# Fitting a nanobody to glutathione peroxidase

The target is glutathione peroxidase, an enzyme that reduces peroxides. The binder is a 124-residue nanobody, numbered sequentially rather than by an antibody scheme.

Target sequence: MSTLPLETNIPQIPLQRPDGTFATLSDYLGQVVLVVNVASKCGLTPQYAGLESLYKEKREAGLTVLAFPAGNFRDQELDSDTEISAFCTLNYGVSFPIFSKISVAGADQHPLYAGLTHALPQALAADEFVTMMQKHNLHLASEPELLWNFEKFLISRQGEVVGRFAPHIGVEDPRLAQAIEAELAKA

Starting nanobody: QVQLQESGGGLVQAGESLRLSCAASGGAFDSFGMGWFRQAPGKEREFVASINWIINTTYAMDFVKGRFTISRDNSKNTLYLQMNSLKPEDTAVYYCAAPTDVPGNVLDVDGLYWGQGTQVTVSS

A model of the two together, with the target as the first chain:
């Protein structure tokens, strides 16, 4: 049995919302999209505050944030979409779209993440994150798989995957902030 | 074994300041961050503020924002809560907390080690 290369048309992949309806990334063409795998029980979850501030600041300039809850990394996500949405709203005031919980790695990896990691197999600053996590005696997956919760993929207005950023790179980090501004500046 | 010991509580007048300390042992500082909670008489325990040293952020609830500052001294394994401009409604037992899972969220209240608490009483 051969493993076929993933030739996913990323803009066409169905993305389920908690209400059971679907979106695709093609619905967001013309916008710069930041895709983030998230978890409610993670030590990195405070990044929701920065993501919300970024979204509110830049939404009229054409930025959206799409969050994909997942439990792949130490089972750090709540069980139901209702619980997840309530937690995010109550604790961080999140107003950007939060999709239905998915798997982002392993044998049941959602096609979105198969496509994203195939398009960009390595995250910027992954080595920094690996070093930090080794100090905490935590084992990480190997790239091209996601390293942890809160990796970011940046998608251009034309739907092209143009950046991938390690979990500790928050929205105030110049490497991410400047990449977002560069994409927003394009027509 | 993680142990957390709060101190610095007491009786103060409205408008005064207190600094709470939380001495941590048994690897509490190996987590990604820690936080402070409080419980007023007859009320549920509520989150006050947290600090995360992996992403270098602090977060505080609106009812204390601008008045309370969370910080740490890693060399002394001590978490602090500086409480300024205290109000009678700040009267509570204050608890420090650390995640039981190293990469856990301090807001996951079922997954925390807790201290014994320190009483803060603010008279009008």
């Amino acid at each position: 049995m051969s493993t076929l290369p993933l030739e996913t048309n990323i803009p066409q992949i169905p993305l389920q919302r908690p209400d059971g309806t679907f979106a695709t990334l093609s619905d967001y063409l013309g916008q710069v999209v930041l895709v983030v795998n998230v978890a409610s029980k993670c030590g990195l979850t405070p990044q929701y505050a920065g993501l919300e501030s970024l979204y509110k600041e830049k939404r009229e300039a054409g930025l959206t944030v799409l969050a994909f809850p997942a439990g792949n990394f130490r089972d750090q996500e709540l069980d139901s979409d209702t619980e997840i949405s309530a937690f995010c709203t109550l604790n961080y005031g999140v107003s950007f779209p939060i999709f239905s919980k998915i798997s982002v790695a392993g044998a049941d990896q959602h096609p979105l993440y198969a496509g994203l990691t195939h398009a960009l197999p390595q995250a910027l600053a992954a080595d920094e994150f690996v070093t930090m996590m080794q100090k905490h005696n935590l084992h990480l997956a190997s790239e091209p798989e996601l390293l942890w919760n809160f990796e970011k993929f940046l998608i251009s207005r034309q739907g092209e995957v143009v950046g991938r950023f390690a979990p500790h790179i928050g929205v105030e980090d110049p490497r991410l902030a400047q990449a977002i501004e560069a994409e927003l500046a394009k027509a | 074994q993680v142990q957390l010991q709060e101190s610095g509580g007491g009786l103060v007048q409205a408008g005064e300041s207190l600094r709470l300390s939380c001495a941590a042992s048994g690897g509490a500082f190996d987590s990604f961050g820690m936080g402070w909670f409080r419980q007023a008489p007859g009320k549920e325990r509520e989150f006050v503020a947290s600090i995360n040293w992996i992403i270098n952020t602090t977060y505080a609830m609106d009812f204390v924002k601008g008045r309370f500052t969370i910080s740490r001294d890693n060399s002394k394994n001590t978490l602090y809560l500086q409480m300024n401009s205290l109000k009678p409604e700040d009267t509570a037992v204050y608890y420090c907390a650390a995640p039981t899972d190293v990469p856990g969220n301090v807001l996951d209240v079922d997954g925390l080690y807790w201290g014994q608490g320190t009483q803060v009483t603010v008279s009008s």

The target's site combines a loop-to-helix stretch from S40 to Q47, the polar loop residues R74 and Q76, and a helical patch of F87, N91 and Y92. It also takes in M132, M133, H136, N137, L138, W148 and H168.

All structures and binding effects here are computed, not measured. Each step mutates the parent, meaning the best design so far, and is compared with it.

## 1. A28V and Y59H

The binder's A28, in CDR1, has no steady contact, while Y59, in CDR2, hydrogen-bonds to the backbone of target N91. If both mutations are engineered in, the target is predicted to find the binder a tighter partner, and this variant becomes the parent.

H59 keeps the bond and also rests against target Y92, whereas V28 stays unengaged. The smaller ring may fit better, though its effect is not isolated.

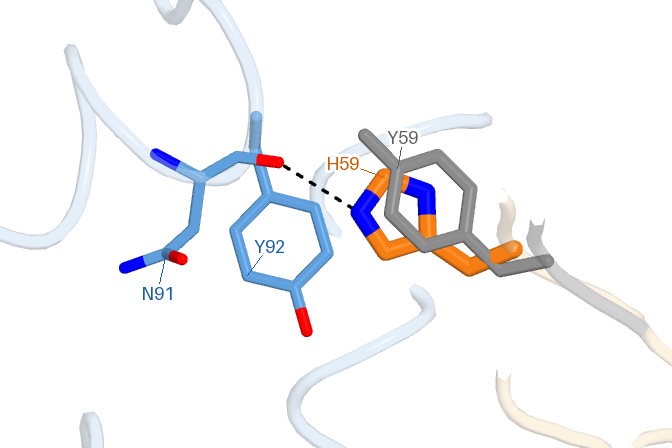
Y59H beside target N91 and Y92, with the old side chain gray, the new one orange and target residues blue. Only one of the repeated predictions is pictured each time, with dashes for its possible hydrogen bonds; the text follows the consensus of the predictions, so the two can differ.

## 2. F32H, T57S, D101Y and P103Y

F32, in CDR1, lies against target G43, L44, M133, H136 and L138, and T57, in CDR2, grazes target P46. In CDR3, D101 forms a salt bridge with target R74. P103 touches the target's R74, L138 and W148, and its backbone bonds to G43 and Q76.

When these mutations are applied, binding is expected to weaken sharply, so the parent stays. The variant has no reliable placement. Losing both a hydrophobic ring and a charge pair could explain this.

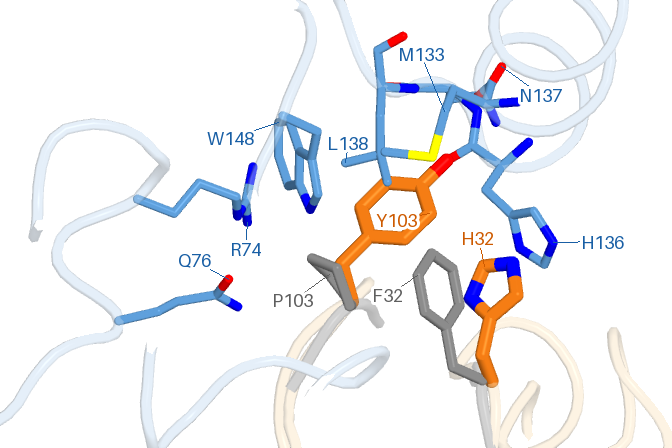
P103Y and F32H laid onto the parent's pose, near target R74, Q76, M133, H136, L138 and W148.

## 3. P103W and L107D

P103 sits by target L138 and W148, and L107, also in CDR3, nestles against target F87, N91 and Y92. For this variant, the modelled interface binds far worse, and both mutations are dropped.

No clear binding arrangement emerges. A carboxylate would be costly to bury against aromatic rings, but the tryptophan may contribute too.

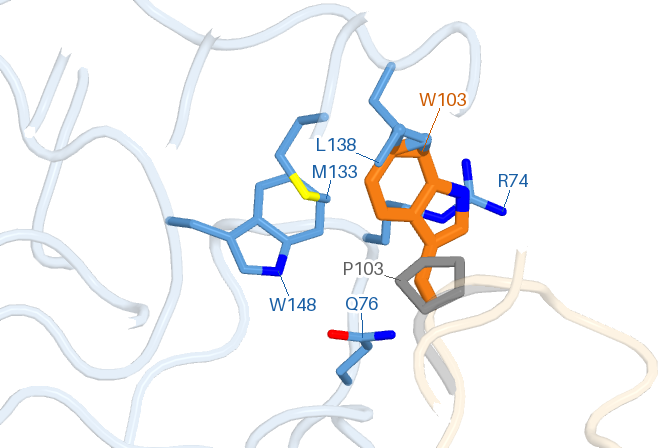
P103W near target R74, Q76, M133, L138 and W148.

## 4. F32Y and L107F

F32 and L107 occupy separate, largely nonpolar patches, around target L44 and F87 respectively. With this pair engineered in, the target should find the binder a far looser partner, and the parent stands.

The complex is too uncertain to interpret. The added hydroxyl at 32 or the rigid ring at 107 may fit poorly.

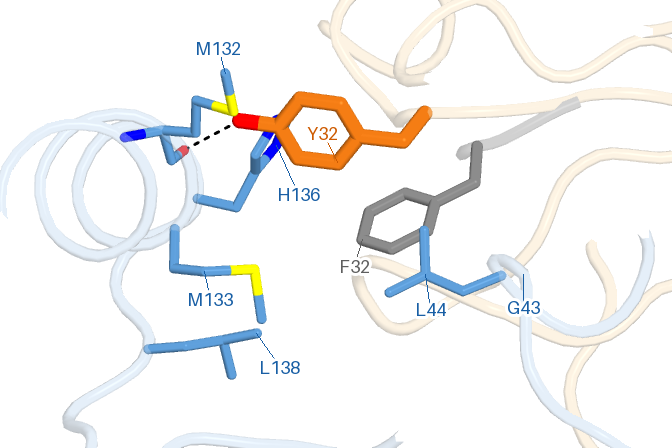
F32Y near target G43, L44, M132, M133, H136 and L138.

## 5. H59L and P103R

H59 engages target N91 and Y92, while P103 adjoins target R74. When both are replaced, predicted binding weakens greatly, and neither mutation is kept.

No dependable pose is found. Leucine lacks histidine's hydrogen-bonding side chain, and the new arginine may be repelled by target R74.

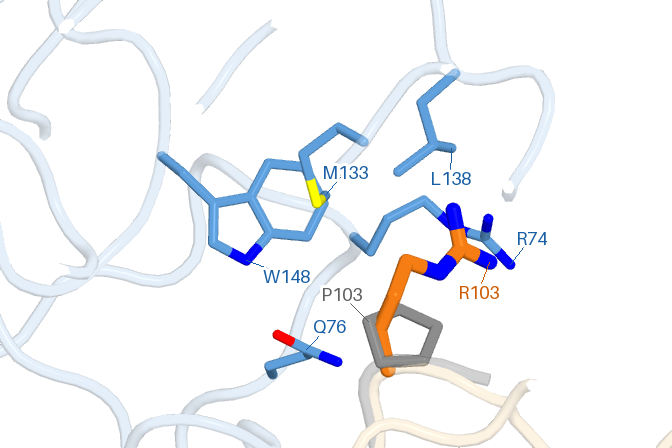
P103R near target R74, Q76, M133, L138 and W148.

## 6. D30L and L107V

The backbone of D30, in CDR1, bonds to target H136, and L107 covers the target's F87 patch. For this variant, the interface is computed to bind far worse, leaving the parent in place.

Its position on the target is unresolved. Valine may be too short for the patch, or leucine at 30 may disturb CDR1.

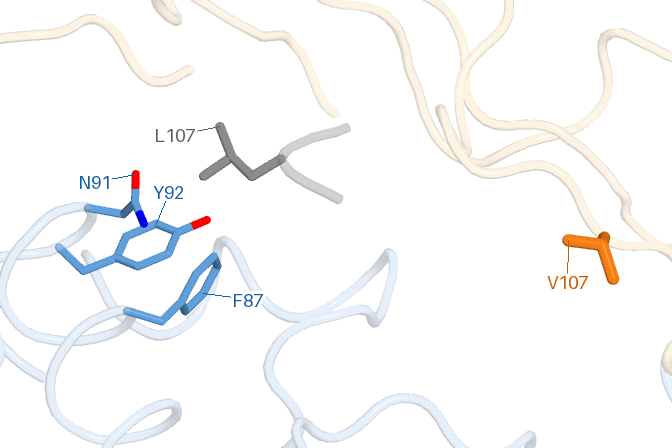
L107V laid onto the parent's pose, beside target F87, N91 and Y92.

## 7. H59P and D101L

H59 bonds to the backbone of target N91, and D101 pairs with target R74. If these mutations are introduced, the target is expected to find a much looser partner, so both are set aside.

The variant docks in no trustworthy way. Leucine cannot form the salt bridge and proline may distort CDR2, so either could be responsible.

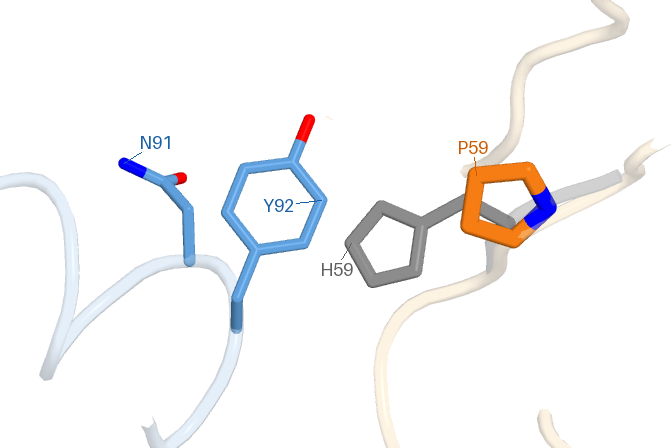
H59P laid onto the parent's pose, beside target N91 and Y92.

## 8. I54V and G104T

I54, in CDR2, touches target M132, and G104, in CDR3, skims target K41, C42, G43 and Q76. When the pair is applied, binding should weaken, and the parent is retained.

Both new residues keep the same partners, but P103 loses its packing against target R74. Replacing flexible glycine with a branched residue may shift the loop.

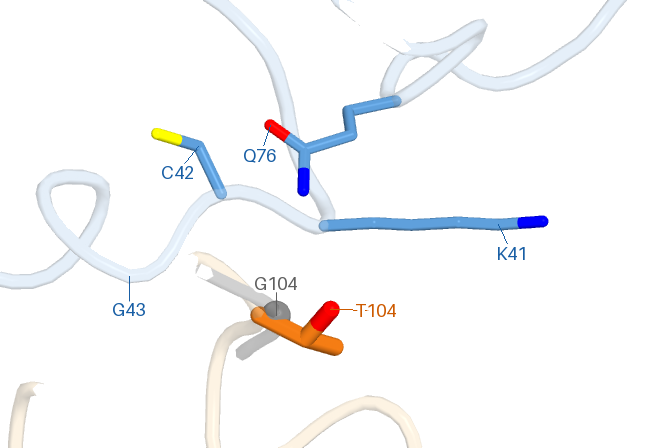
G104T near target K41, C42, G43 and Q76.

## 9. F32W and T57I

F32 lies between target L44 and the M133 region, while T57 only brushes target P46. For this variant, the interface is predicted to bind better, and both mutations pass into the new parent.

W32 keeps the old contacts and reaches target M132. I57 settles against target P46 and Q47, and binder I55 gains target L44. Broader nonpolar coverage is the likely reason, with the credit undivided.

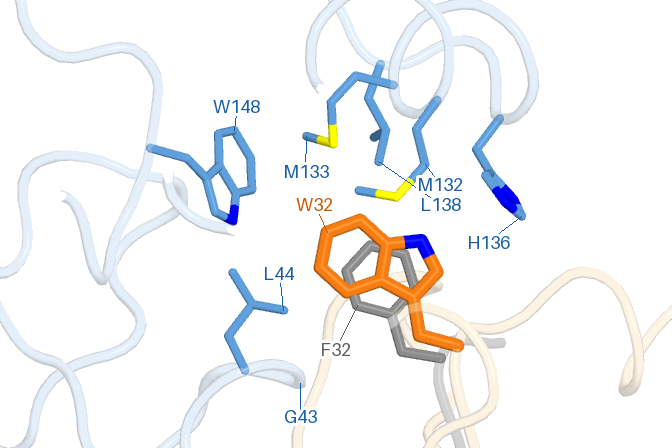
F32W among target G43, L44, M132, M133, H136, L138 and W148.

## 10. P103R and G104D

P103 leans on target R74, and G104 passes lightly over target K41 to G43 and Q76. With both mutations built in, the target should find the binder a far looser partner, and neither is adopted.

D104 gains a salt bridge to target R74 and a hydrogen bond to target Q76. However, R103 puts positive charge beside that same arginine, and binder D30 and W32 lose hold of target H136. These costs apparently outweigh the gains.

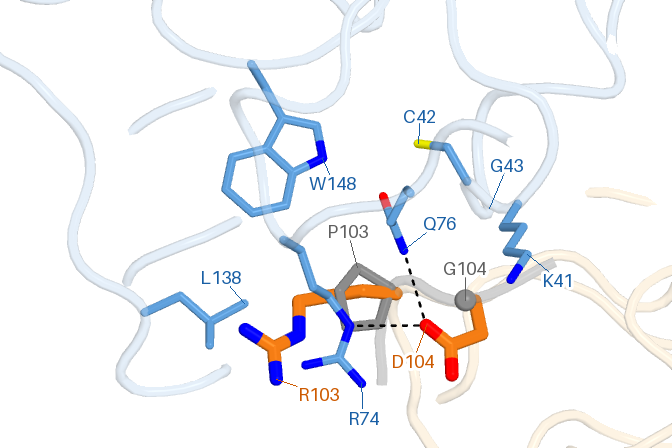
P103R and G104D near target K41, C42, G43, R74, Q76, L138 and W148.

## 11. I54T, D101Q, P103Y and N105Y

I54 touches target M132, while D101 and P103 engage target R74. N105, in CDR3, bonds to the target backbone at S40 and K41 and lies along K41 and C42. When all four change, modelled binding weakens sharply, and the parent remains.

No convincing complex forms. Losing the charge at 101 or the compact amide at 105 is a plausible cause, but neither is isolated.

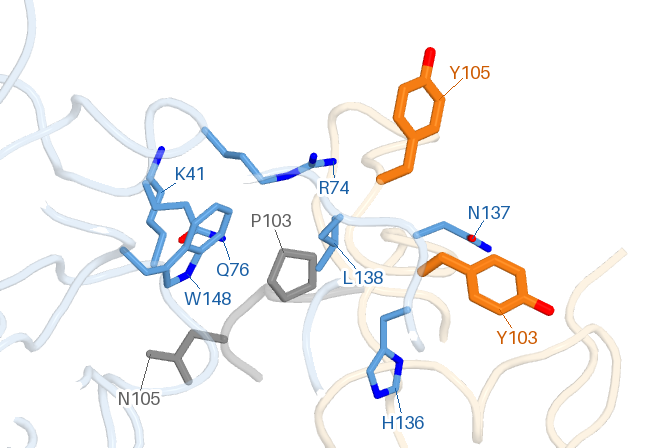
P103Y and N105Y laid onto the parent's pose, near target K41, R74, Q76, H136, L138 and W148.

## 12. D101N and V102T

D101 supplies the salt bridge to target R74, and V102 rests on target H136. For this variant, the computed interface binds far worse, so it is discarded.

N101 makes no lasting contact. T102 keeps target H136 and bonds to R74 through its own backbone, while W32 and P103 gain contacts with target H136 and M133 respectively. Yet P103 loses its G43 bond and R74 packing, and D30 loses its H136 bond. Because asparagine nearly matches aspartate in shape, the missing charge is the leading suspect.

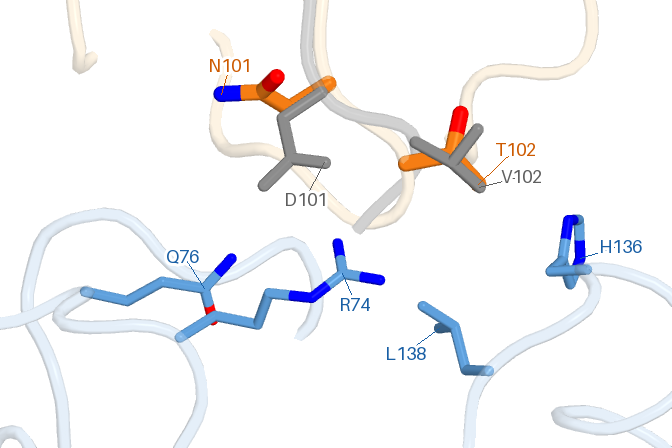
V102T and D101N near target R74, Q76, H136 and L138.

## 13. N52Y, P103Y, D108Q and G111S

N52, in CDR2, bonds to the backbone of target G43, and P103 touches target R74, L138 and W148. In CDR3, D108 lies against target K41 and G111 has no steady contact. If these mutations are engineered in, the target is predicted to find a tighter partner, and all four join the parent.

Y52 trades its hydrogen bond for packing against target G43 and P46. Y103 keeps the backbone bonds and adds a bond to the backbone of target H136, while W32 takes over the contact with target W148. Q108 still touches K41, and S111 remains unengaged. Binder G104 gains a backbone bond to G43 and I54 reaches M133, although V102 leaves H136 and N105 loses its K41 bond.

The tyrosines probably improve the fit, though no mutation is isolated. P103Y also appears in steps 2 and 11, so those losses likely depend on its companions.

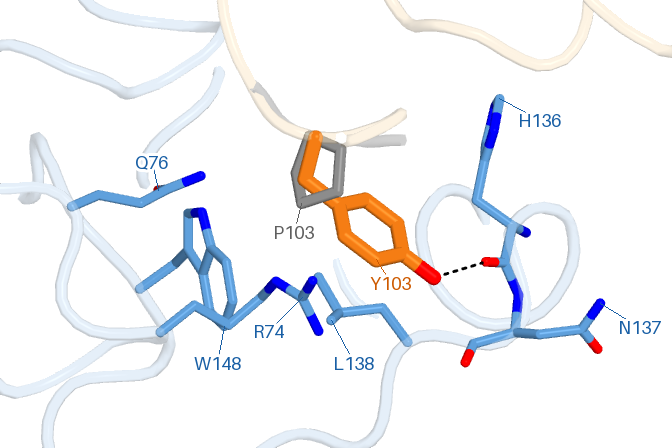
P103Y near target R74, Q76, H136, N137, L138 and W148.

## 14. D30E and L107Y

D30 bonds through its backbone to target H136, and L107 fits against target F87, N91 and Y92. When both are lengthened, binding is expected to weaken, and the parent is kept.

Y107 retains its neighbors and adds a hydrogen bond to Y92, but E30 only grazes H136. Binder W32, I54 and I55 lose target H136, M133 and H168 respectively, suggesting that the whole binder shifts.

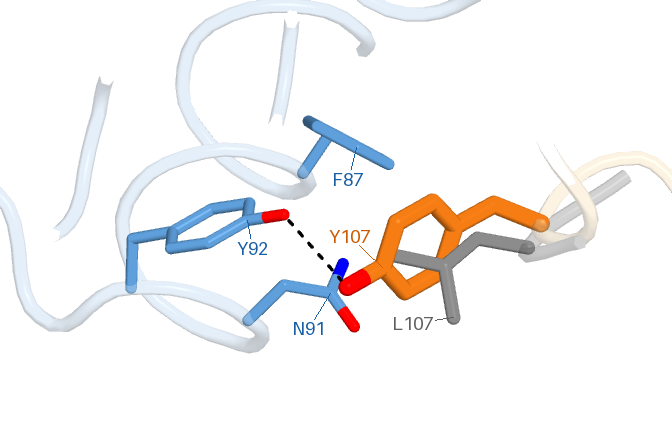
L107Y beside target F87, N91 and Y92.

## 15. I55Y and Y103S

I55, in CDR2, touches target L44 and H168, while Y103 spans target R74, L138 and H136. For this variant, the interface is predicted to bind worse, and it is not carried forward.

Y55 bonds to the backbone of target G43, and S103 to target R74 and Q76. However, the ring's packing at 103 disappears, I54 loses target M133, and I57 loses target P46 and Q47. The new hydrogen bonds seem not to repay the lost packing.

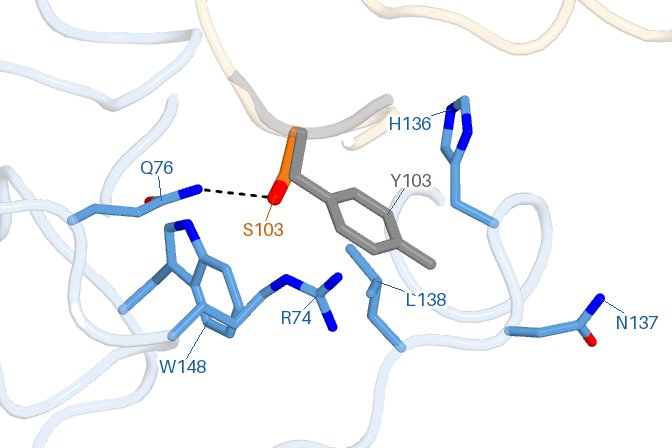
Y103S near target R74, Q76, H136, N137, L138 and W148.

## What the target favors

The best design comes from step 13 and carries A28V, F32W, N52Y, T57I, Y59H, P103Y, D108Q and G111S. It is predicted to bind far better than the start, with a confidently modelled interface.

Final nanobody: QVQLQESGGGLVQAGESLRLSCAASGGVFDSWGMGWFRQAPGKEREFVASIYWIINITHAMDFVKGRFTISRDNSKNTLYLQMNSLKPEDTAVYYCAAPTDVYGNVLQVDSLYWGQGTQVTVSS

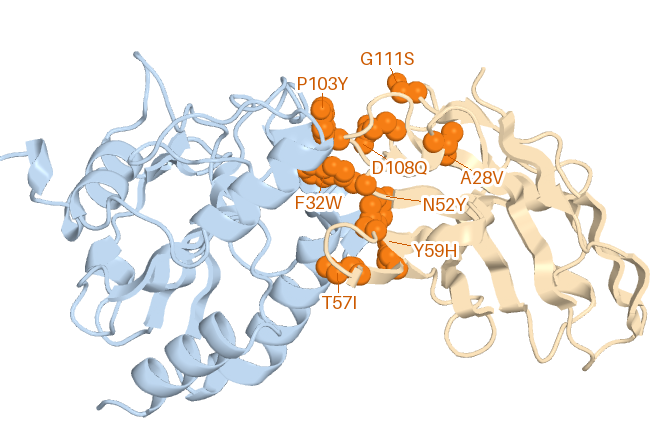
The final complex, with the target pale blue, the binder pale orange and side chains that differ from the start as orange spheres.

The predictions favor broad nonpolar coverage: binder W32 across target L44, M133, L138 and W148, Y52 over G43 and P46, and isoleucines at 54, 55 and 57 along the adjoining surface. Binder H59 and L107 suit the patch around target Y92. In CDR3, they favor a negative charge at 101 facing target R74, a tyrosine at 103 reaching target H136, and G104 and N105 bonding to the target backbone between S40 and G43.

They disfavor neutralizing D101, placing arginine at 103, replacing D30, G104 or L107, and exchanging broad packing for isolated hydrogen bonds. Since mutations always come in groups, these preferences remain inferences, best supported where they recur, as at binder positions 101 and 107.